The target is an Fe-Mn family superoxide dismutase from the Terrabacteria group, possibly a single domain of the protein.

Target sequence: MQFYYEDKNLYRILDEAEFWKRQESEHTTVIRQIVPNLEKNYARQLSEFKQTFDKTEGTLVQYIELLNRSKGFISYELEQRILRMIEIALRHSKHFIIFLDQLLTESEAVKDNRIAIVVINHIRRESEYFVGITESFLYADHHTNGY

Starting binder sequence: RELSLEEIVVELYRIFRGYKREHGFSPDIYVAFLRLLQSIVDRDADSEDEAEEILERFRERLEEVAREQ

The two are predicted to dock like this:
Amino acid sequence: MQFYYEDKNLYRILDEAEFWKRQESEHTTVIRQIVPNLEKNYARQLSEFKQTFDKTEGTLVQYIELLNRSKGFISYELEQRILRMIEIALRHSKHFIIFLDQLLTESEAVKDNRIAIVVINHIRRESEYFVGITESFLYADHHTNGY
Amino acid sequence: RELSLEEIVVELYRIFRGYKREHGFSPDIYVAFLRLLQSIVDRDADSEDEAEEILERFRERLEEVAREQ
């Protein structure tokens, strides 16, 4: 069936999700360092994103460790919990991309900082990469019988 | 004027050095800076050879920042 997930594919997307949540968390810190005069409302939003990424990354690590101990056996219930977590991670990256676009278009501190513009664009592209691979994993065009 | 690729790399190096001075060394931040530098150089360099030359020239400086001075 084209719509179900193999254990190997699930491991791969779970590893990608953990890695990118860790990177996105550190990207929020990088932005704060590059733009030390960032407006307080944006700085607060970055802190909220970091907290969200850290929590999500921690949960993903727990699932990775569980799968490693299971030696590849994944119950249907566990698979569904992991997939829900992947969808949550996807939504967080989409919101982050929207926020980064807002920084580039509306923050005077960012617009006055040529390094910030370059780096934030690269950060956005990396989050877009994660969104792309994750949507391909979750929502690829599949044919299913019995729906 | 537009920033050259080398100017961008140098400024990121200075920012990471400032972070380390203020907050101490963080492996996670170091990895994030290295990956951003790699991404910027790979995308904006004129060739793979230019990208490798730029990263090699600055590799020792980046490793120096990662070590305590």
């Amino acid at each position: 069936m084209q719509f179900y997930y193999e254990d190997k594919n699930l491991y791969r997307i779970l590893d990608e999700a953990e890695f990118w949540k860790r990177q996105e968390s550190e990207h929020t810190t990088v932005i704060r360092q590059i733009v030390p005069n960032l407006e307080k409302n944006y700085a607060r939003q970055l802190s909220e994103f970091k907290q969200t990424f850290d929590k999500t990354e921690g949960t993903l690590v727990q699932y990775i460790e569980l799968l490693n101990r299971s030696k590849g056996f994944i119950s249907y219930e566990l698979e569904q919990r992991i997939l829900r977590m992947i969808e949550i991670a996807l939504r967080h990256s989409k919101h982050f991309i929207i926020f980064l676009d807002q920084l580039l278009t509306e923050s005077e501190a960012v617009k006055d900082n040529r390094i910030a513009i370059v780096v934030i664009n690269h950060i956005r592209r990396e989050s877009e990469y994660f969104v792309g691979i994750t949507e391909s994993f979750l929502y690829a065009d599949h044919h299913t019988n019995g729906y | 004027r537009e920033l050259s690729l080398e100017e961008i790399v140098v400024e990121l190096y200075r920012i990471f050095r400032g972070y380390k001075r203020e907050h101490g060394f963080s492996p996670d931040i170091y990895v994030a800076f290295l990956r951003l530098l790699q991404s910027i150089v790979d995308r904006d360099a004129d060739s793979e050879d230019e990208a490798e030359e730029i990263l090699e020239r600055f590799r020792e400086r980046l490793e120096e920042v990662a070590r305590e001075q």

All structures and changes in binding described here are computed, not measured.

## Step 1

With the starting binder as the reference, what does L3→H/I8→L/E11→M/R43→H do?

Prediction: The modelled interface deteriorates sharply. In the reference, binder L3 in the opening loop and I8 and E11 in helix 1 gather around target I115, while binder R43 in helix 2 lies against target H122 and R125. Histidine would ease the likely repulsion from target R125, but the variant cannot be placed reliably, so the cause stays unclear.

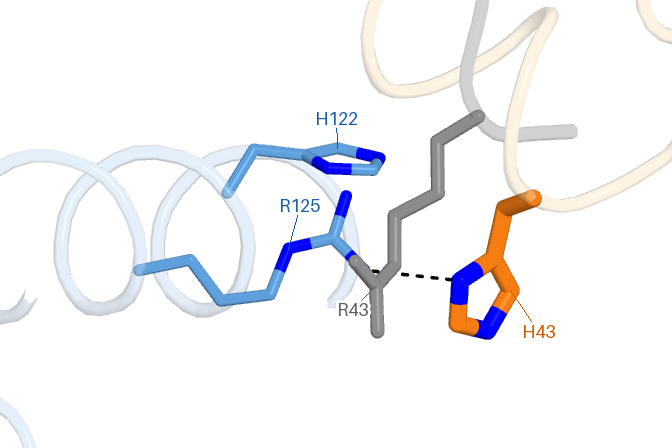
Binder R43→H beside target H122 and R125, with the old side chain gray, the new one orange and target residues blue. Dashes in these pictures mark polar contacts in a single prediction; the discussion ignores those that don't recur across predictions.

## Step 2

How does the binder fare with L3→F/H23→R?

Prediction: It is expected to bind more weakly. Binder L3 rests on target R114 and I115, while H23 in helix 1 only grazes target Q33. An aromatic ring may fit the leucine's site poorly, though no dependable pose shows this.

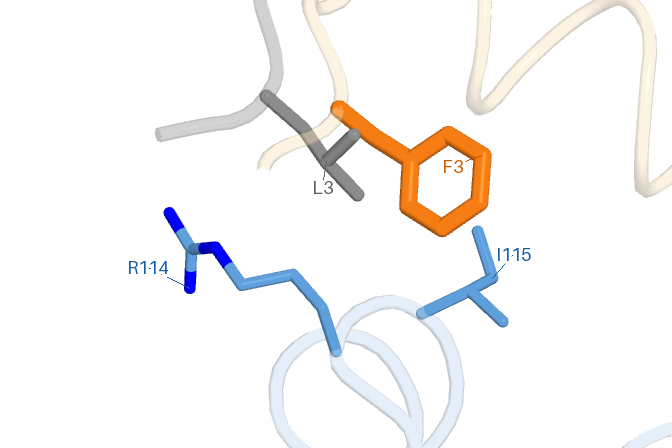
Binder L3→F with target R114 and I115.

## Step 3

What follows from I15→G/G18→R/I29→M?

Prediction: The modelled interface improves greatly, and this becomes the reference. In helix 1, G15 gives up the isoleucine's packing on target Q33 and I34. One turn along, R18 reaches where glycine could not, hydrogen-bonding to the backbone of target Q33 and lying against that residue and target P36. Binder Y19 and E22 also gain hydrogen bonds to target Q33. In helix 2, M29 keeps the isoleucine's partners, target E26 and T29.

Removing bulk at position 15 may let this polar network form, but the substitutions' separate contributions are unknown.

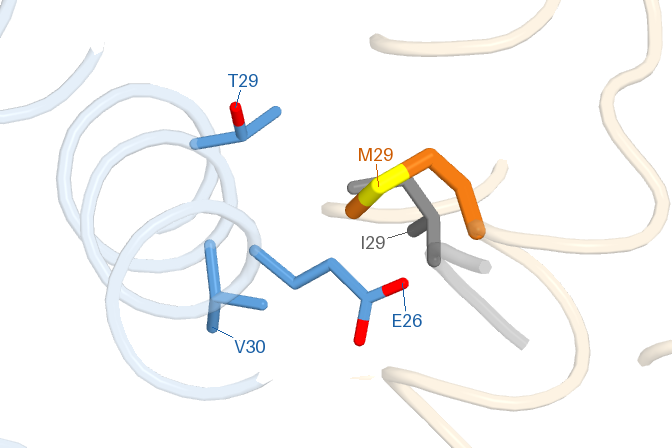
Binder I29→M near target E26, T29 and V30.

## Step 4

What is the effect of L3→I/Y19→T/R35→Q/S39→N?

Prediction: The calculation strongly disfavors it. Binder I3 misses target V118, which leucine now reaches, and the short T19 in helix 1 loses the tyrosine's hold on target T29 and Q33. In helix 2, neutral Q35 gives up the arginine's salt bridge to target E126 and hydrogen bond to target Q23. Binder N39 still bonds to target E126, but no longer to H122. These losses probably add up.

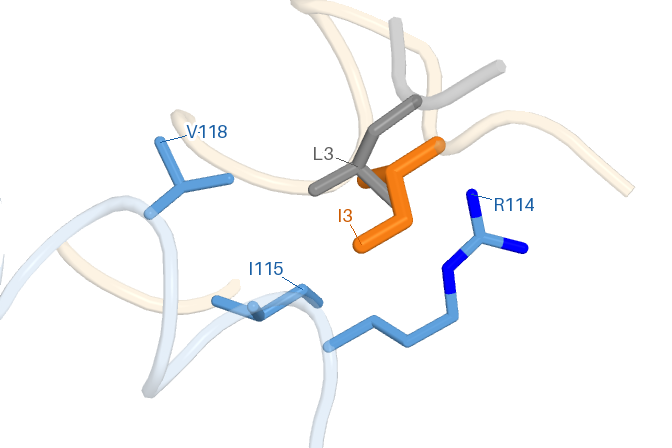
Binder L3→I beside target R114, I115 and V118.

## Step 5

How does E2→K/R18→L/I40→M/R43→K compare with the reference?

Prediction: It underperforms in silico. Binder position 2, in the opening loop, stays marginal. In helix 2, M40 extends its packing from target H122 to V118 and V119, and K43 rests on target H122 instead of R125. However, the leucine side chain at binder position 18 cannot hydrogen-bond to target Q33, and binder E22 loses its bond there too. The polar losses may outweigh the added packing.

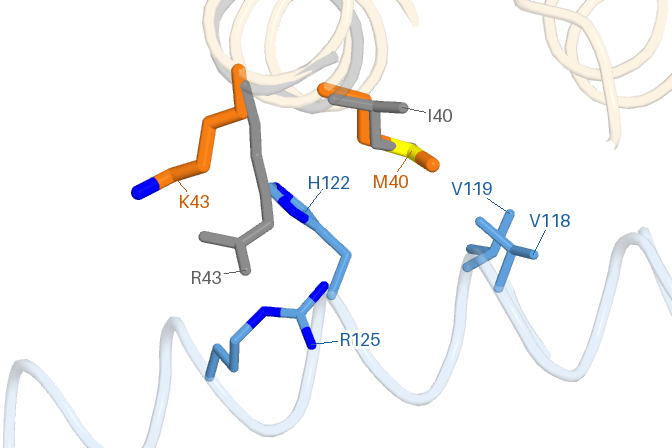
Binder I40→M/R43→K with target V118, V119, H122 and R125.

## Step 6

What happens with E2→A/I8→L/M29→L/I40→Y?

Prediction: Binding is computed to be much weaker. In the reference, binder I8 meets target V118, M29 meets target E26 and T29, and I40 meets target H122. Reshaping these hydrophobic side chains together may spoil the fit, but the variant's placement is too uncertain to tell.

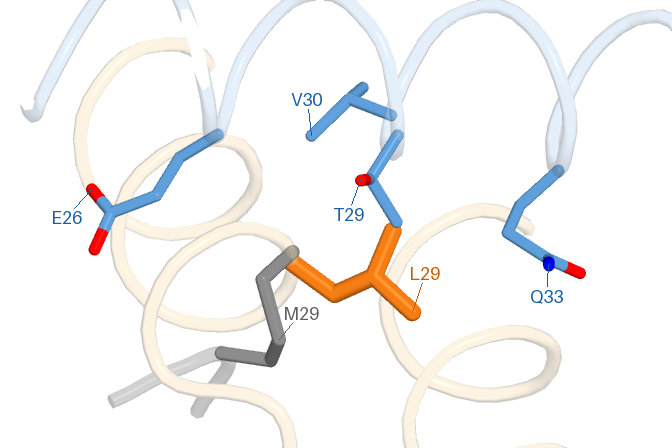
Binder M29→L, laid onto the reference pose, with target E26, T29, V30 and Q33.

## Step 7

What comes of V9→A/R18→D/R35→Q/S39→E?

Prediction: The combination is computed to be highly unfavorable, and no trustworthy pose emerges. Binder V9 in helix 1 has no lasting target contact, but the arginines being replaced engage target Q33 and E126. Binder E39 would also put a negative charge near target E126, where serine made a hydrogen bond, so repulsion may contribute.

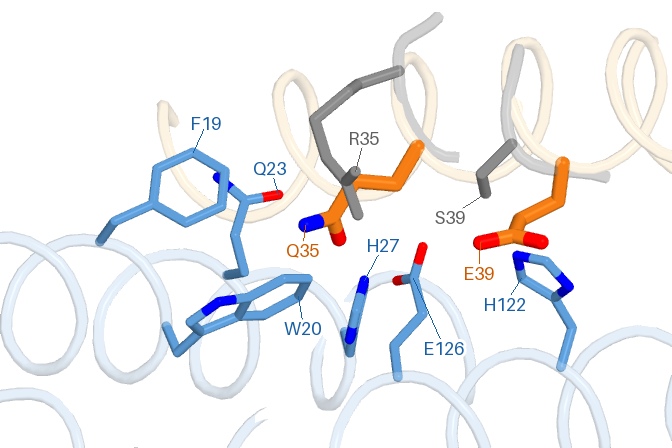
Binder R35→Q/S39→E, overlaid on the reference pose, near target Q23, H122 and E126.

## Step 8

How does the interface respond to R1→W/R35→L?

Prediction: It deteriorates markedly in the model, leaving no clear binding arrangement. Binder R1, at the loop's tip, has a backbone hydrogen bond with target R114. Leucine at binder position 35 cannot reproduce the arginine's polar interactions with target Q23 and E126, a plausible cause that cannot be separated from the tryptophan's effect.

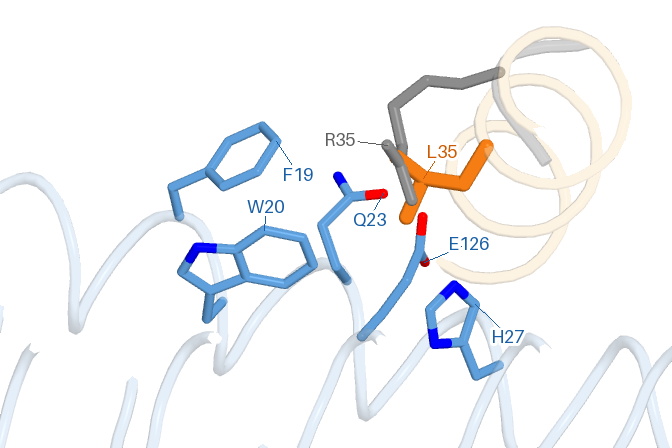
Binder R35→L, placed on the reference pose, near target F19, Q23 and E126.

## Step 9

What does E11→D/F33→R do to binding?

Prediction: The variant underperforms by a wide margin in silico, and its position on the target is uncertain. Binder D11 is shorter than the glutamate that lay against target I115. In helix 2, R33 brings a charge where phenylalanine covered target V30 and Q33, which probably suits the nonpolar valine poorly.

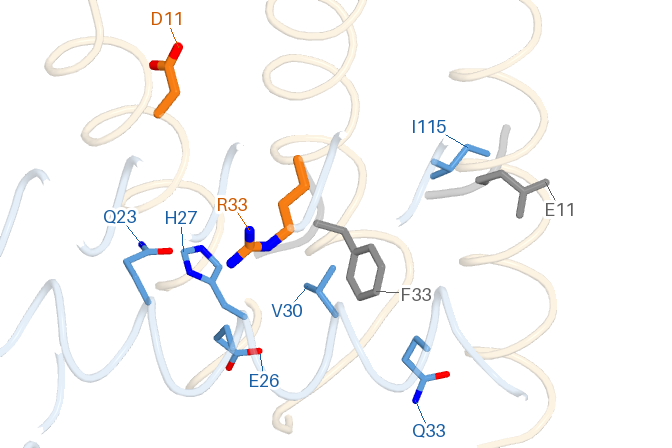
Binder F33→R/E11→D with target V30, Q33 and I115.

## Step 10

Where does E2→D/A32→Q/R35→Q/S39→H leave the design?

Prediction: It is expected to bind far more weakly. In helix 2 of the reference, A32 touches target E26, while R35 and S39 both engage target E126. Removing the salt bridge is again a suspect, but without a credible pose the substitutions cannot be judged individually.

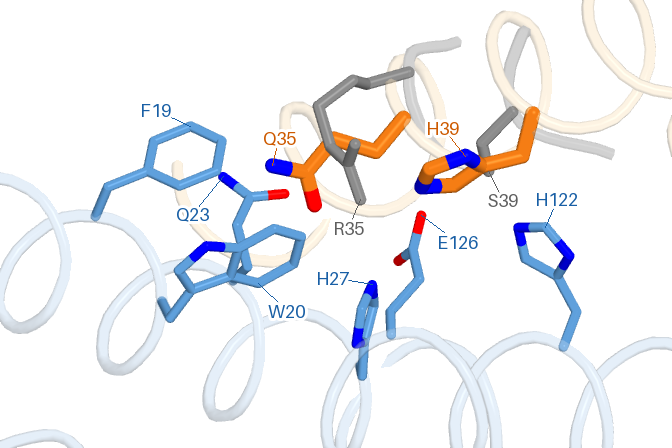
Binder R35→Q/S39→H, superimposed on the reference pose, near target Q23, H122 and E126.

## Step 11

What results from E11→G/D28→A/A32→Q/S39→G?

Prediction: The calculation favors this variant, making it the new reference. Where alanine merely touched target E26, binder Q32 hydrogen-bonds to target Q23, E26 and H27. An amide both donates and accepts hydrogen bonds, which suits this polar patch. Nearby, binder A28 removes a negative charge close to target E26.

Binder G11 gives up most contact with target I115, and G39 loses the serine's bonds to target H122 and E126. The glutamine may more than compensate. It also appeared in step 10, but there binder R35 was missing.

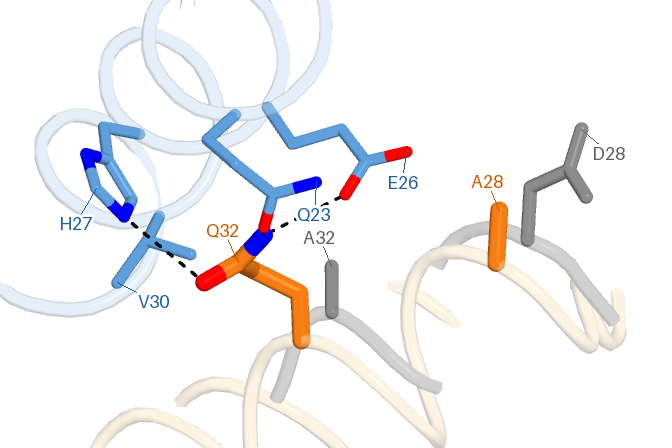
Binder A32→Q/D28→A with target Q23, E26, H27 and V30.

## Step 12

What is the consequence of E2→Q/L12→K/G39→A/I40→Q?

Prediction: The modelled interface deteriorates severely, with no reliable pose. Binder L12 in helix 1 sits lightly against target I34 and V119, and binder I40 covers target V118, V119 and H122. Lysine and glutamine would bring charged and polar groups to this largely hydrophobic surface, probably at a cost.

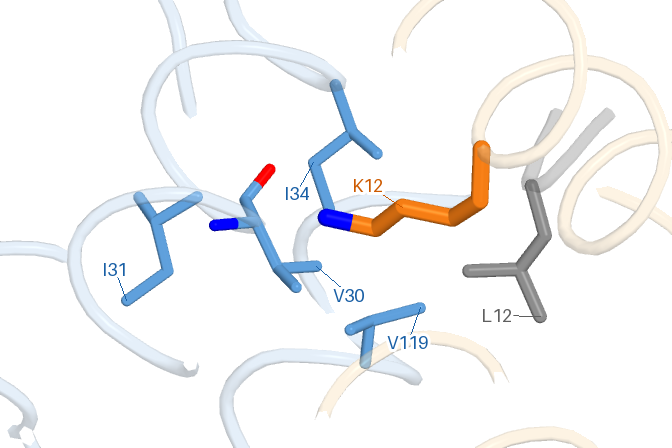
Binder L12→K, laid onto the reference pose, among target V30, I31, I34 and V119.

## Step 13

How does G11→D/L36→F perform?

Prediction: It is strongly disfavored by the calculation. Binder L36, midway along helix 2, nestles against target H27 and V30, where phenylalanine may be too bulky. Binder D11 would add a charge near target I34 and I115. The variant cannot be positioned with confidence, so either or both could be responsible.

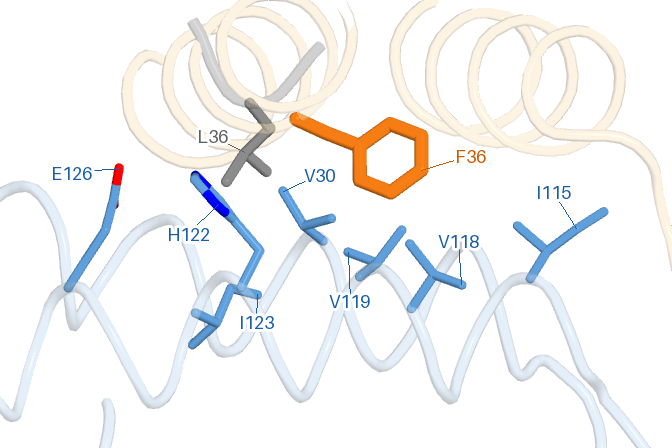
Binder L36→F, overlaid on the reference pose, near target V30, V119, H122 and I123.

## Step 14

What changes with L3→R/E7→W/R35→N?

Prediction: The binder is computed to bind more weakly. In helix 1, W7 covers target R114, I115 and V118, far more than glutamate did. But binder R3 leaves the leucine's site, binder R1 loses its backbone bond to target R114, and binder N35 falls out of steady contact, forfeiting the salt bridge. The new ring apparently cannot make up for these losses.

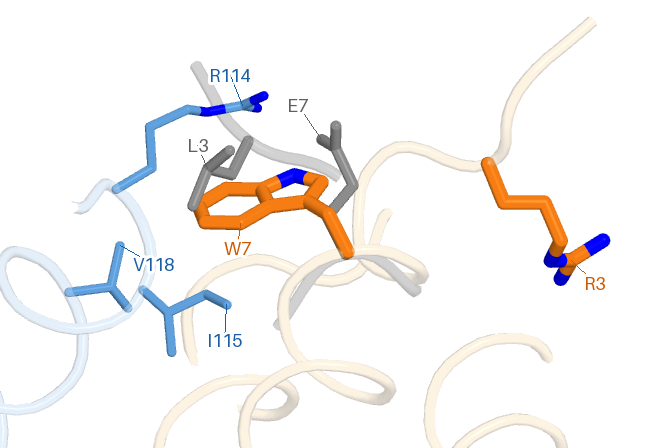
Binder E7→W/L3→R with target R114, I115 and V118.

## Step 15

What does L36→I/R61→Q bring?

Prediction: The pair outperforms the reference in silico and replaces it. Binder I36 keeps the leucine's contacts with target H27 and V30 and adds target H122, suggesting that branching nearer the backbone fits this site better. Binder position 61, in helix 3, has no sustained target contact before or after, though an indirect effect remains possible.

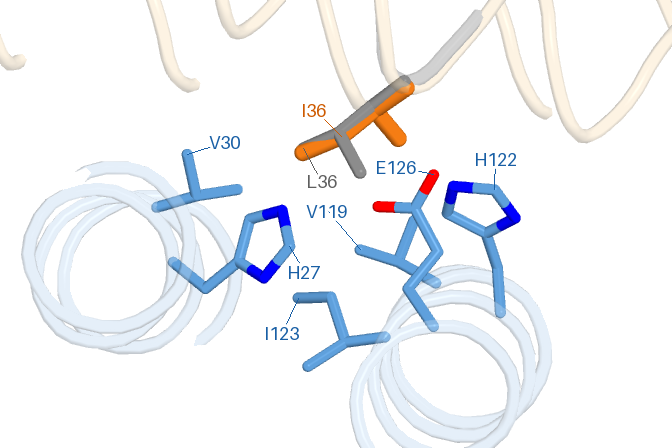
Binder L36→I with target H27, V30 and H122.

## Step 16

How does the design respond to E22→D/A28→V/Q32→N/F33→L?

Prediction: Much weaker binding is expected. Binder D22 loses the glutamate's hydrogen bond to target Q33, N32 loses the glutamine's bonds to target Q23, E26 and H27, and L33 only brushes target V30. Binder R18 also lets go of target Q33. Although binder V28 gains packing on target E26, the result suggests that side-chain reach matters even when the chemistry is similar.

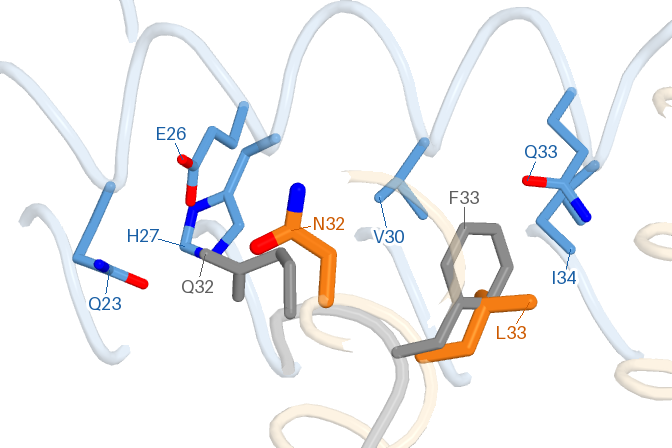
Binder Q32→N/F33→L near target Q23, E26, H27, V30 and Q33.

## Step 17

What difference does G39→H/V41→A make?

Prediction: The modelled interface is about as good as before, and the reference stays. Unlike glycine, binder H39 rests on target H122 and hydrogen-bonds to target E126. Binder position 41 in helix 2 remains out of contact. Binder I36 loses target H27, which may offset the gain.

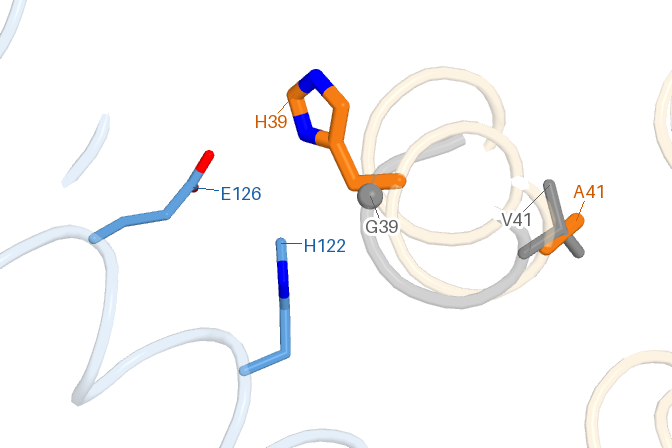
Binder G39→H/V41→A with target H122 and E126.

## Step 18

What is the outcome of E2→S/L12→Y/R35→H?

Prediction: The change is computed to be very unfavorable. Binder Y12 packs more fully than leucine on target I34 and V119, and position 2 stays peripheral. Binder H35 hydrogen-bonds to target E126 but loses the arginine's salt bridge and contacts with target F19 and Q23, probably because it is shorter and mostly uncharged. Binder R1 also loses its bond to target R114.

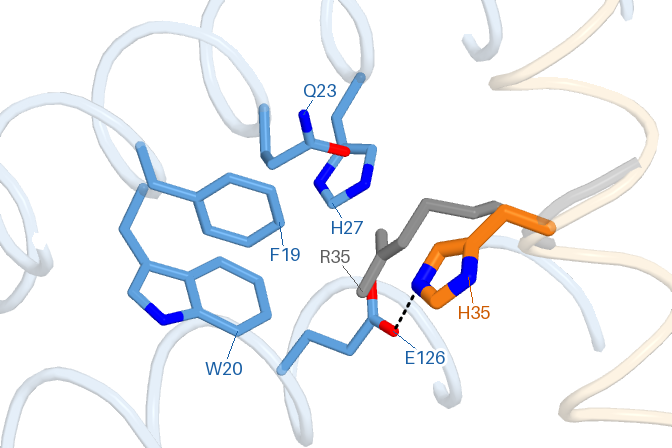
Binder R35→H near target F19, Q23 and E126.

## The resulting binder

The best design is the reference from step 15, which carries the substitutions of steps 3, 11 and 15. Its interface is modelled with confidence, and it is predicted to bind much more tightly than the starting binder.

Final binder sequence: RELSLEEIVVGLYRGFRRYKREHGFSPAMYVQFLRILQGIVDRDADSEDEAEEILERFREQLEEVAREQ

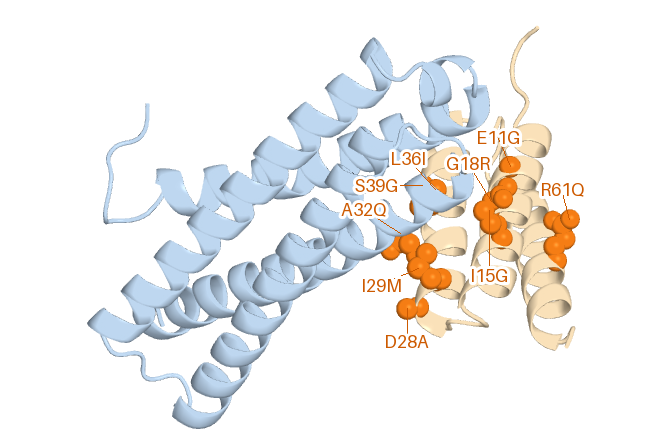
The final complex, with the target pale blue, the binder pale orange and side chains that differ from the start shown as orange spheres.

## What this target wants

The predictions favor long polar side chains at particular sites. Binder R18 and E22, together with Y19, engage target Q33. Binder Q32 serves target Q23, E26 and H27, and binder R35 pairs with target E126. Every variant replacing R35 ranks lower, although each carries other substitutions too.

Elsewhere they favor closely fitted hydrophobic groups: binder M29 against target E26 and T29, F33 against target V30, I36 against target H27, V30 and H122, and I8 and I40 on the surface around target V118. Binder L3 and the R1 backbone bond hold the opening loop at target R114 and I115. Glycine is accommodated at binder positions 11, 15 and 39, and histidine appears tolerated at 39.

Since substitutions always come in groups, the cautions are inferences. The calculations argue against shortening the polar side chains that carry the interface, placing charged or polar groups at binder positions 12, 33 and 40, introducing rings at 3 or 36, and trading established hydrogen bonds or the salt bridge for extra packing.